The target is the type II secretion system pilot lipoprotein GspS from Serratia.

Target sequence: MKKLILLSFVSCNILLTGCATSTQSNTDPTLNGQHQQQLAALIAGSEYLKENCQRSDIPAMSVLTKTAISEAKKKQWPVDETLSDTLPTEARNIINRLNQDPTPVAQKCAYFNQSLATFIEASRRQ

Starting nanobody, numbered sequentially rather than by an antibody scheme: QVQLVESGGGLVQAGGSLRLSCGASGTNFLLFPTGWYRQASGKQRELVASIISFDRTNYADSVKGRFTISRDNAKNTVYLQMNSLKPEDTAVYYCKAQIWRDFGGGDYWGQGTQVTVSS

Computed backbone of the complex, before any changes:
């Protein structure tokens, strides 16, 4: 079991599920939906930091969106033409839920400052 | 360092219930998709339940109506409530999270917790 989990970690460059790379990446809408949610979460968490955690250094949502798409391309995730429009919409939905979530704001700020640091740094270099 | 730790597995009679917990350190479940997978001996690992977004969940057909996934963000913990357990639910159960903590991101798995359902 642990050896199988370790192989999953090691096979990041085989993340395309080995030999089924061209087939799964083209025909797996569940995987694409998960990728879009991850990208929208990066944007939403970064915008939350800007609005609630005094992170005025974080760029505008349009820059965050471009950065998320650029990072998806580097990871060889599917990127279609609608993504620049759908990501900000999904991110706003996540932001609304973050604002309604009862977790203390200070705790959310600590979580996002830690988990989004690399993405935010990339966005500031645009 | 991201770590996921499952607990709550054990031996239970058919028709019984268990609640699995997955705690996270080094990250949080608030933004990122999480789920439970299981692997029976000699079989491929399969999805059982997931939280795809804040409030959107997904279940395998074999567990719908019996299993419930939930999240406690303040405790940074994801649960799987398993009711009306059957012998075919016997497996090692794994927690998985998809996290963008560092560049490169990826899937993180717990060590697994054994669930054994006796008839």
């Amino acid at each position: 079991m642990k050896k199988l989990i370790l192989l999953s970690f090691v096979s990041c460059n085989i993340l395309l599920t080995g030999c089924a790379t061209s087939t799964q990446s083209n025909t797996d809408p569940t995987l694409n939906g998960q990728h879009q949610q991850q990208l929208a979460a990066l944007i939403a968490g970064s915008e939350y930091l800007k609005e609630n955690c005094q992170r005025s250094d974080i760029p505008a949502m349009s820059v965050l969106t471009k950065t998320a798409i650029s990072e998806a391309k580097k990871k060889q995730w599917p990127v279609d033409e609608t993504l620049s429009d759908t990501l900000p919409t999904e991110a706003r939905n996540i932001i609304n839920r973050l604002n309604q979530d009862p977790t203390p704001v200070a705790q959310k700020c600590a979580y996002f400052n830690q988990s989004l640091a690399t993405f935010i740094e990339a966005s500031r270099r645009q | 360092q991201v770590q996921l730790v499952e607990s709550g597995g054990g031996l239970v009679q058919a028709g019984g219930s268990l609640r699995l917990s997955c705690g996270a350190s080094g990250t949080n479940f608030l933004l990122f998709p999480t789920g439970w997978y299981r692997q029976a001996s000699g079989k491929q690992r399969e999805l059982v339940a997931s939280i795809i977004s804040f409030d959107r969940t997904n279940y395998a057909d074999s567990v719908k109506g019996r299993f419930t996934i939930s999240r406690d963000n303040a405790k940074n913990t994801v649960y799987l409530q398993m009711n009306s357990l059957k012998p075919e639910d016997t497996a090692v159960y794994y927690c998985k999270a998809q996290i963008w903590r560092d560049f490169g991101g990826g899937d993180y798995w717990g060590q697994g917790t054994q669930v054994t359902v006796s008839s």

All structures and changes in binding described here are computed predictions, not laboratory measurements.

## Variant 1: position 104

The nanobody's Gly104, in CDR3, only grazes the target's Lys75. Can Gly104 to Lys be regarded as beneficial for predicted engagement of the target?

Yes, it is predicted to be beneficial, and this variant becomes the parent sequence. Lys104 makes no lasting target contact. Elsewhere, the nanobody's Phe32 gains packing against target Leu42, while its Ile52 loses target Gln37. These contacts do not clearly explain the gain.

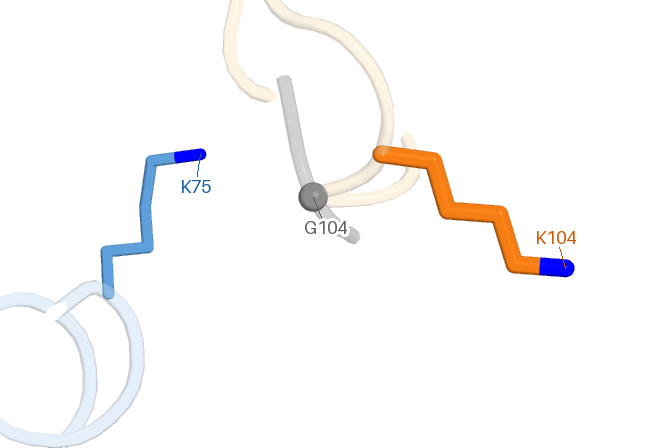
Gly104 to Lys near target Lys75, with the old side chain in gray, the new one in orange and target residues in blue. Each close-up shows one of several predicted models, with close polar atoms joined by dashes; the text counts only contacts that most of the models share.

## Variant 2: position 31

Leu31, in CDR1, nestles against the target's Ala41, Gly45, Leu98, Phe112 and Leu116. If Leu31 were changed to Phe, would you expect a stronger or weaker binder?

Much weaker, by prediction, so Leu31 stays. The variant cannot be placed on the target with confidence. This hydrophobic pocket probably fits leucine closely and lacks room for a rigid aromatic ring.

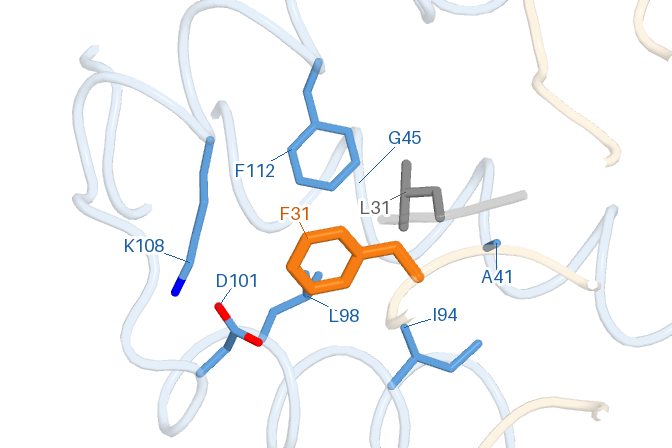
Leu31 to Phe among target Ala41, Gly45, Leu98 and Phe112.

## Variant 3: position 30

Leu30, in CDR1, rests on the target's Leu98, Lys108 and Phe112. What would you expect Leu30 to Ile to do to binding strength, if anything?

It is predicted to strengthen binding, and Ile30 joins the parent sequence. Isoleucine touches the same target residues. Branching closer to the backbone may improve the fit or steady the loop, but the contacts do not show why it helps.

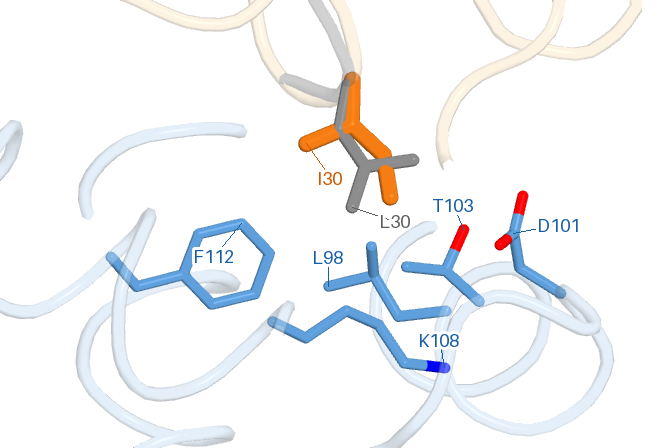
Leu30 to Ile beside target Leu98, Lys108 and Phe112.

## Variant 4: positions 54, 98 and 105

Phe54, in CDR2, lies against the target's Arg97 and Leu98. In CDR3, Gln98 hydrogen-bonds to target Gln38, and Gly105 has no consistent contact. Can Phe54 to Tyr, Gln98 to Ser and Gly105 to Phe together be considered beneficial for predicted engagement?

Yes, the predicted benefit is large, and all three enter the parent sequence. Tyr54 keeps the old contacts and adds packing and a hydrogen bond with target Asp101. Ser98 only brushes target Gln38, while Phe105 settles against the target's Gln38, Leu39, Leu42 and Trp77. Covering that largely hydrophobic patch is a plausible source of the gain, though this variant cannot separate the three mutations.

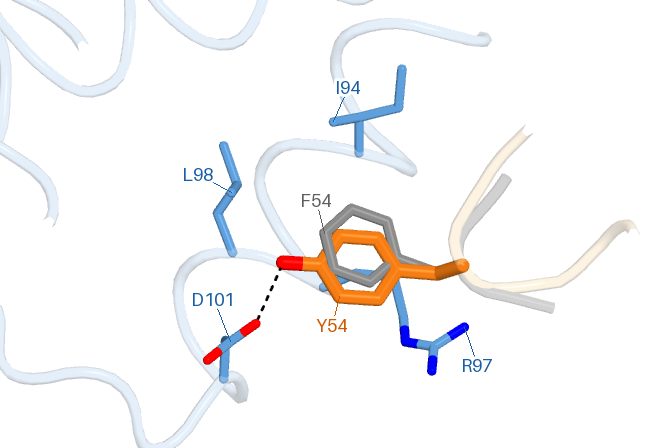
Phe54 to Tyr with target Ile94, Arg97, Leu98 and Asp101.

## Variant 5: position 54

Tyr54 packs against the target's Arg97, Leu98 and Asp101 and hydrogen-bonds to the aspartate. If Tyr54 were returned to Phe, would you expect a stronger or weaker binder?

Neither; predicted binding is comparable, and the parent sequence keeps Tyr54. Phenylalanine loses the hydrogen bond but retains the packing. The hydroxyl therefore seems dispensable, which points to the CDR3 mutations as the likelier source of the previous gain.

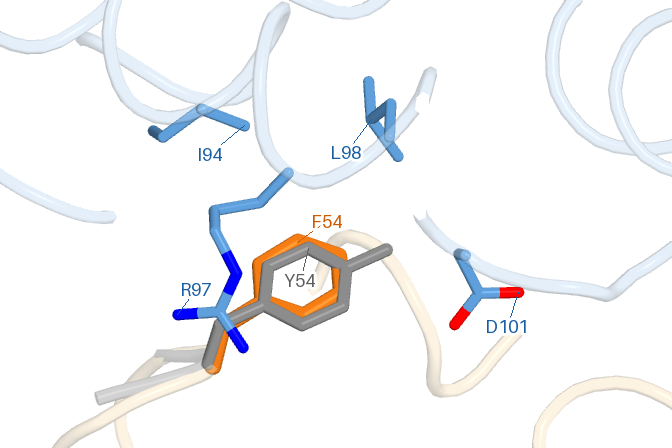
Tyr54 to Phe with target Ile94, Arg97, Leu98 and Asp101.

## Variant 6: position 55

Asp55, in CDR2, forms a salt bridge with the target's Arg97. What would you expect Asp55 to Gly to do to binding strength?

It is predicted to weaken binding, so Asp55 is retained. Glycine hardly reaches the arginine. Losing the charge pair is the likely cause, and a more flexible loop may add to the cost.

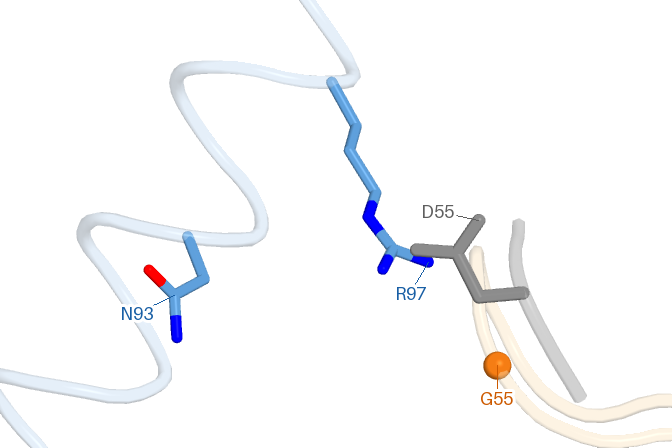
Asp55 to Gly near target Asn93 and Arg97.

## Variant 7: position 105

Phe105, in CDR3, covers the target's Gln38, Leu39, Leu42 and Trp77. Can Phe105 to Leu be regarded as beneficial for predicted engagement?

No, it is predicted to be highly detrimental, and Phe105 remains. Leucine still meets target Leu42 and Trp77 and gains packing and a backbone hydrogen bond with Lys75, but it leaves Gln38 and Leu39. The nanobody's Phe103 also loses its backbone hydrogen bond to target Thr118. Hydrophobicity alone seems insufficient here, and the broad ring may be needed to span the patch.

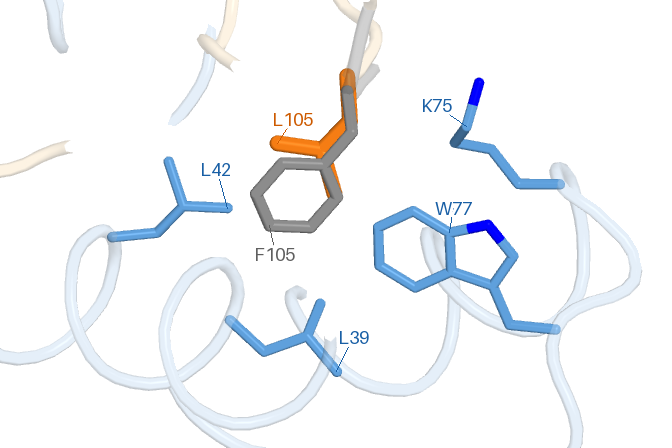
Phe105 to Leu near target Leu39, Leu42, Lys75 and Trp77, with the parent laid onto the variant's pose.

## Variant 8: positions 52, 54 and 102

In CDR2, Ile52 packs against the target's Gln34 and Gln37, and Tyr54 against its Arg97, Leu98 and Asp101. Asp102, in CDR3, skims target Thr118. If Ile52 to Phe, Tyr54 to Phe and Asp102 to Gly were combined, would you expect a stronger or weaker binder?

Far weaker, in the prediction, and none is kept. The new residues have the same partners, although Phe54 lacks the hydrogen bond to target Asp101. The nanobody's Ser53 loses target Gln37, its Phe103 loses target Glu121, and its Phe32 changes partners. Since Tyr54 to Phe alone is neutral, extra bulk at 52 or flexibility at 102 is suspect, but neither is isolated.

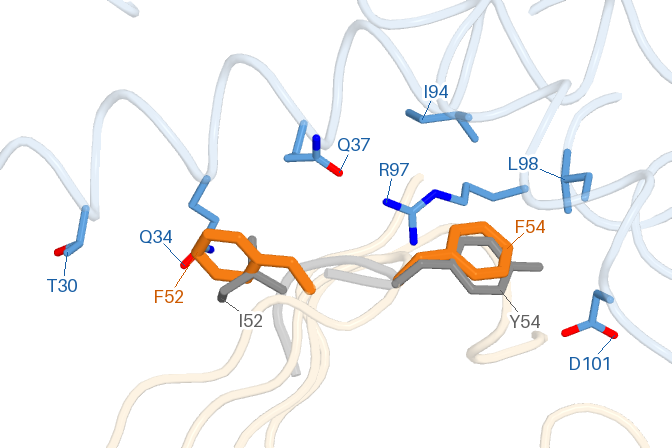
Ile52 to Phe and Tyr54 to Phe with target Gln34, Gln37, Arg97, Leu98 and Asp101.

## Variant 9: position 30

In the current parent sequence, CDR1's Ile30 leans on the target's Phe112. What would you expect Ile30 to Asp to do to binding strength?

It is predicted to weaken binding sharply, so Ile30 stays. No reliable bound arrangement emerges. Leucine and isoleucine both suit this nonpolar surface, whereas aspartate would probably have to shed water without adequate compensation.

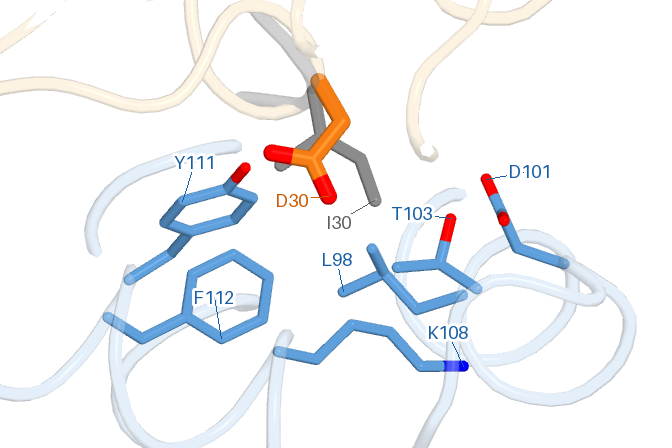
Ile30 to Asp near target Leu98, Asp101, Lys108 and Phe112, with the variant laid onto the parent's pose.

## Variant 10: positions 32, 54 and 103

CDR1's Phe32 touches target Ser115, and CDR2's Tyr54 sits on target Arg97, Leu98 and Asp101. CDR3's Phe103 packs against target Thr118, Glu121 and Ala122, with a backbone hydrogen bond to Thr118. Can Phe32 to Arg, Tyr54 to Gly and Phe103 to Leu together be considered beneficial for predicted engagement?

No, the predicted loss is large, and the parent sequence is unchanged. The nanobody shifts on the target, leaving Arg32 and Gly54 with only glancing contacts. Leu103 packs against target Glu71, Thr118 and Phe119 and makes a backbone hydrogen bond with Lys75. Removing three aromatic rings probably costs too much packing, though no single mutation can be blamed.

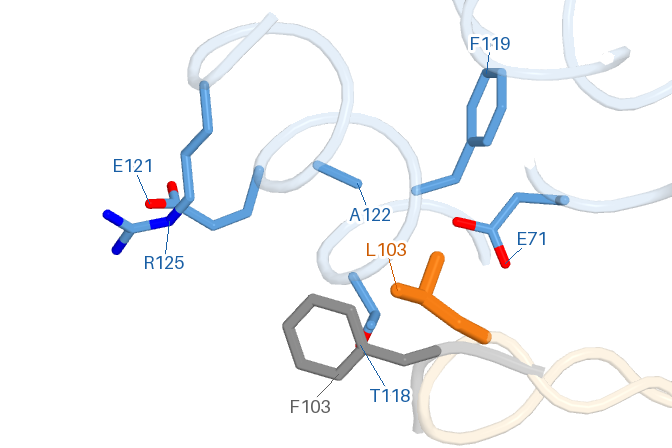
Phe103 to Leu near target Glu71, Thr118, Phe119, Glu121 and Ala122.

## Variant 11: position 27

Thr27, in CDR1, lightly touches the target's Gln114. If Thr27 were changed to Gln, would you expect a stronger or weaker binder?

Neither; the prediction is about the same, and Thr27 is kept. The longer side chain reaches target Ser115, while the framework's Asn76 loses target Tyr111. A contact at this polar rim may simply be worth little.

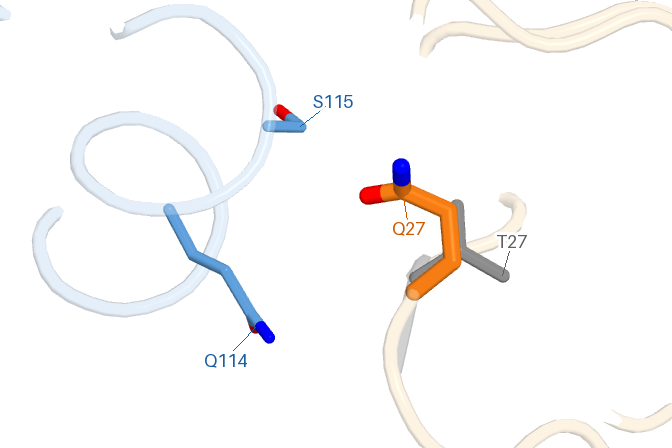
Thr27 to Gln beside target Gln114 and Ser115.

## Variant 12: position 27

The parent's Thr27 still only brushes target Gln114. What would you expect Thr27 to Asn to do to binding strength?

Probably nothing, according to the prediction, so Thr27 again remains. Asparagine grazes target Gln114 and Ser115, and the framework's Asn73 gains a backbone hydrogen bond with target Tyr111. The polar residues tried at 27 appear interchangeable, as suits a peripheral position.

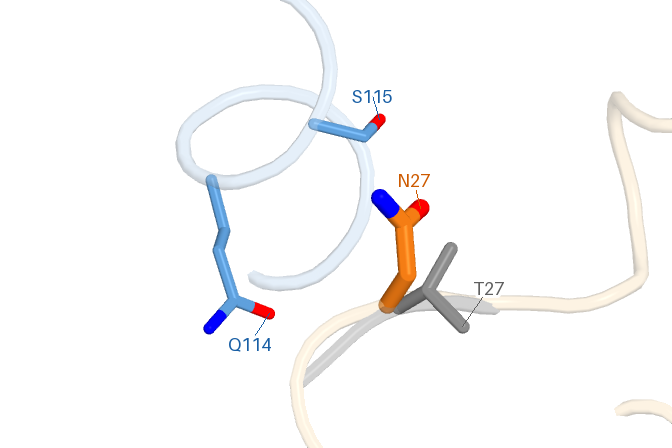
Thr27 to Asn beside target Gln114 and Ser115.

## Variant 13: position 28

Asn28, in CDR1, packs against the target's Tyr111 and hydrogen-bonds to its Ser115. Can Asn28 to Tyr be regarded as beneficial for predicted engagement?

No, it is predicted to be inconsequential and is not adopted. Tyrosine keeps target Tyr111 and trades the Ser115 bond for packing and a hydrogen bond with Gln114. The nanobody's Ser98 gains hydrogen bonds to target Gln34 and Gln38, while its Asn76 loses Tyr111. These exchanges may roughly cancel.

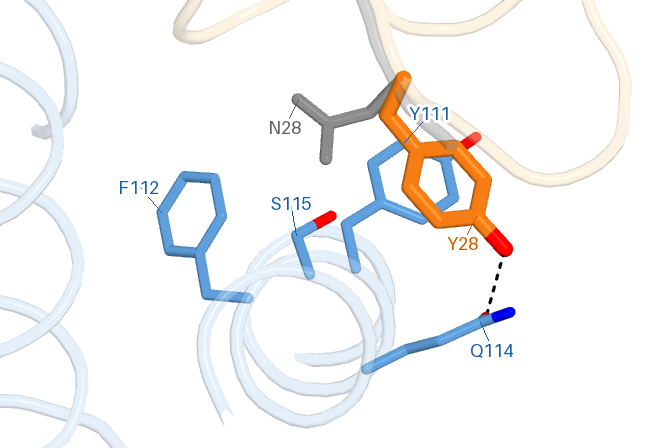
Asn28 to Tyr with target Tyr111, Phe112, Gln114 and Ser115.

## Variant 14: position 52

Ile52, in CDR2, lies against the target's Gln34 and Gln37. If Ile52 were changed to Ala, would you expect a stronger or weaker binder?

Much weaker, as modelled, so Ile52 stays. Alanine scarcely reaches Gln37. The nanobody's Leu31 and Tyr54 both lose target Leu98, with Tyr54 picking up target Gln37 and Ile94. Isoleucine probably both packs against the glutamines and holds neighboring side chains in place.

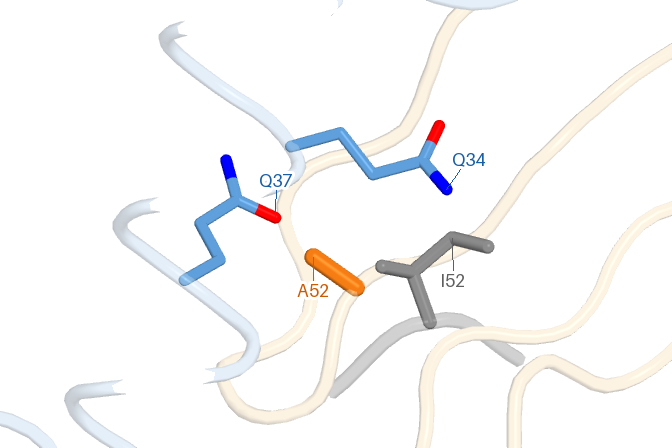
Ile52 to Ala beside target Gln34 and Gln37.

## Variant 15: position 100

Trp100, in CDR3, packs against the target's Leu42, Glu71, Thr118 and Phe119 and hydrogen-bonds to Thr118. What would you expect Trp100 to Met to do to binding strength?

It is predicted to weaken binding greatly, and Trp100 is retained. Methionine keeps only Leu42 and Glu71, and the nanobody's Phe103 loses its backbone bond to target Thr118 and its packing on Glu121. A slender chain probably cannot replace the indole's broad surface and hydrogen-bond donor.

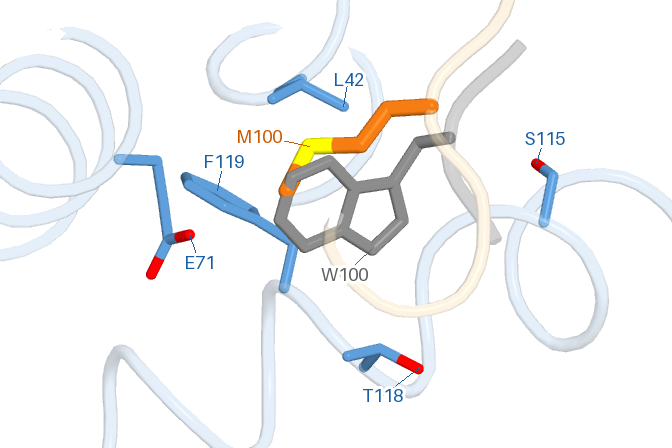
Trp100 to Met among target Leu42, Glu71, Thr118 and Phe119.

## What the predictions favor

The best design is variant 4, which carries Leu30 to Ile, Phe54 to Tyr, Gln98 to Ser, Gly104 to Lys and Gly105 to Phe. Its interface is modelled with confidence, and it is predicted to bind far better than the starting nanobody.

Final sequence: QVQLVESGGGLVQAGGSLRLSCGASGTNFILFPTGWYRQASGKQRELVASIISYDRTNYADSVKGRFTISRDNAKNTVYLQMNSLKPEDTAVYYCKASIWRDFKFGDYWGQGTQVTVSS

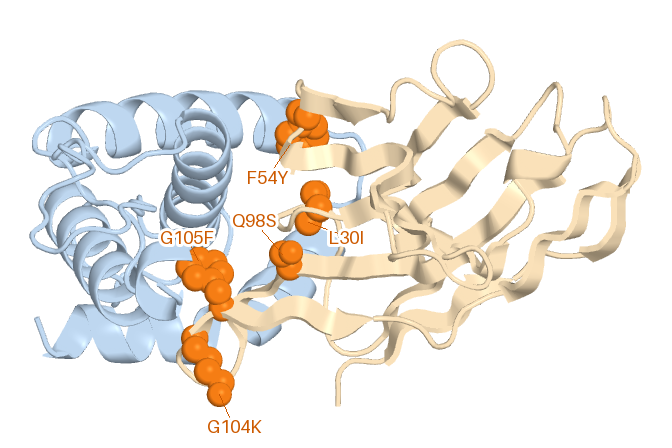
The final complex, with the target in pale blue, the nanobody in pale orange and side chains that differ from the start as orange spheres.

The predictions favor well-fitted hydrophobic side chains against this target's helices. In CDR1, that means Leu31 in the pocket around target Ala41 and Phe112, with Ile30 alongside. In CDR3, it means large aromatics: Trp100 between target Leu42 and Phe119, and Phe105 over target Leu39 and Trp77. In CDR2, Ile52 suits target Gln34 and Gln37, either Tyr or Phe serves at 54, and Asp55 pairs with target Arg97. Lys104 is favored for reasons that remain unclear, while positions 27 and 28 accept the substitutions tried without gain.

The changes to avoid are an acidic residue at 30, a ring at 31, loss of the acid at 55, and smaller side chains at 52, 100 or 105. Removing the aromatics at 32, 54 and 103 together is also strongly disfavored.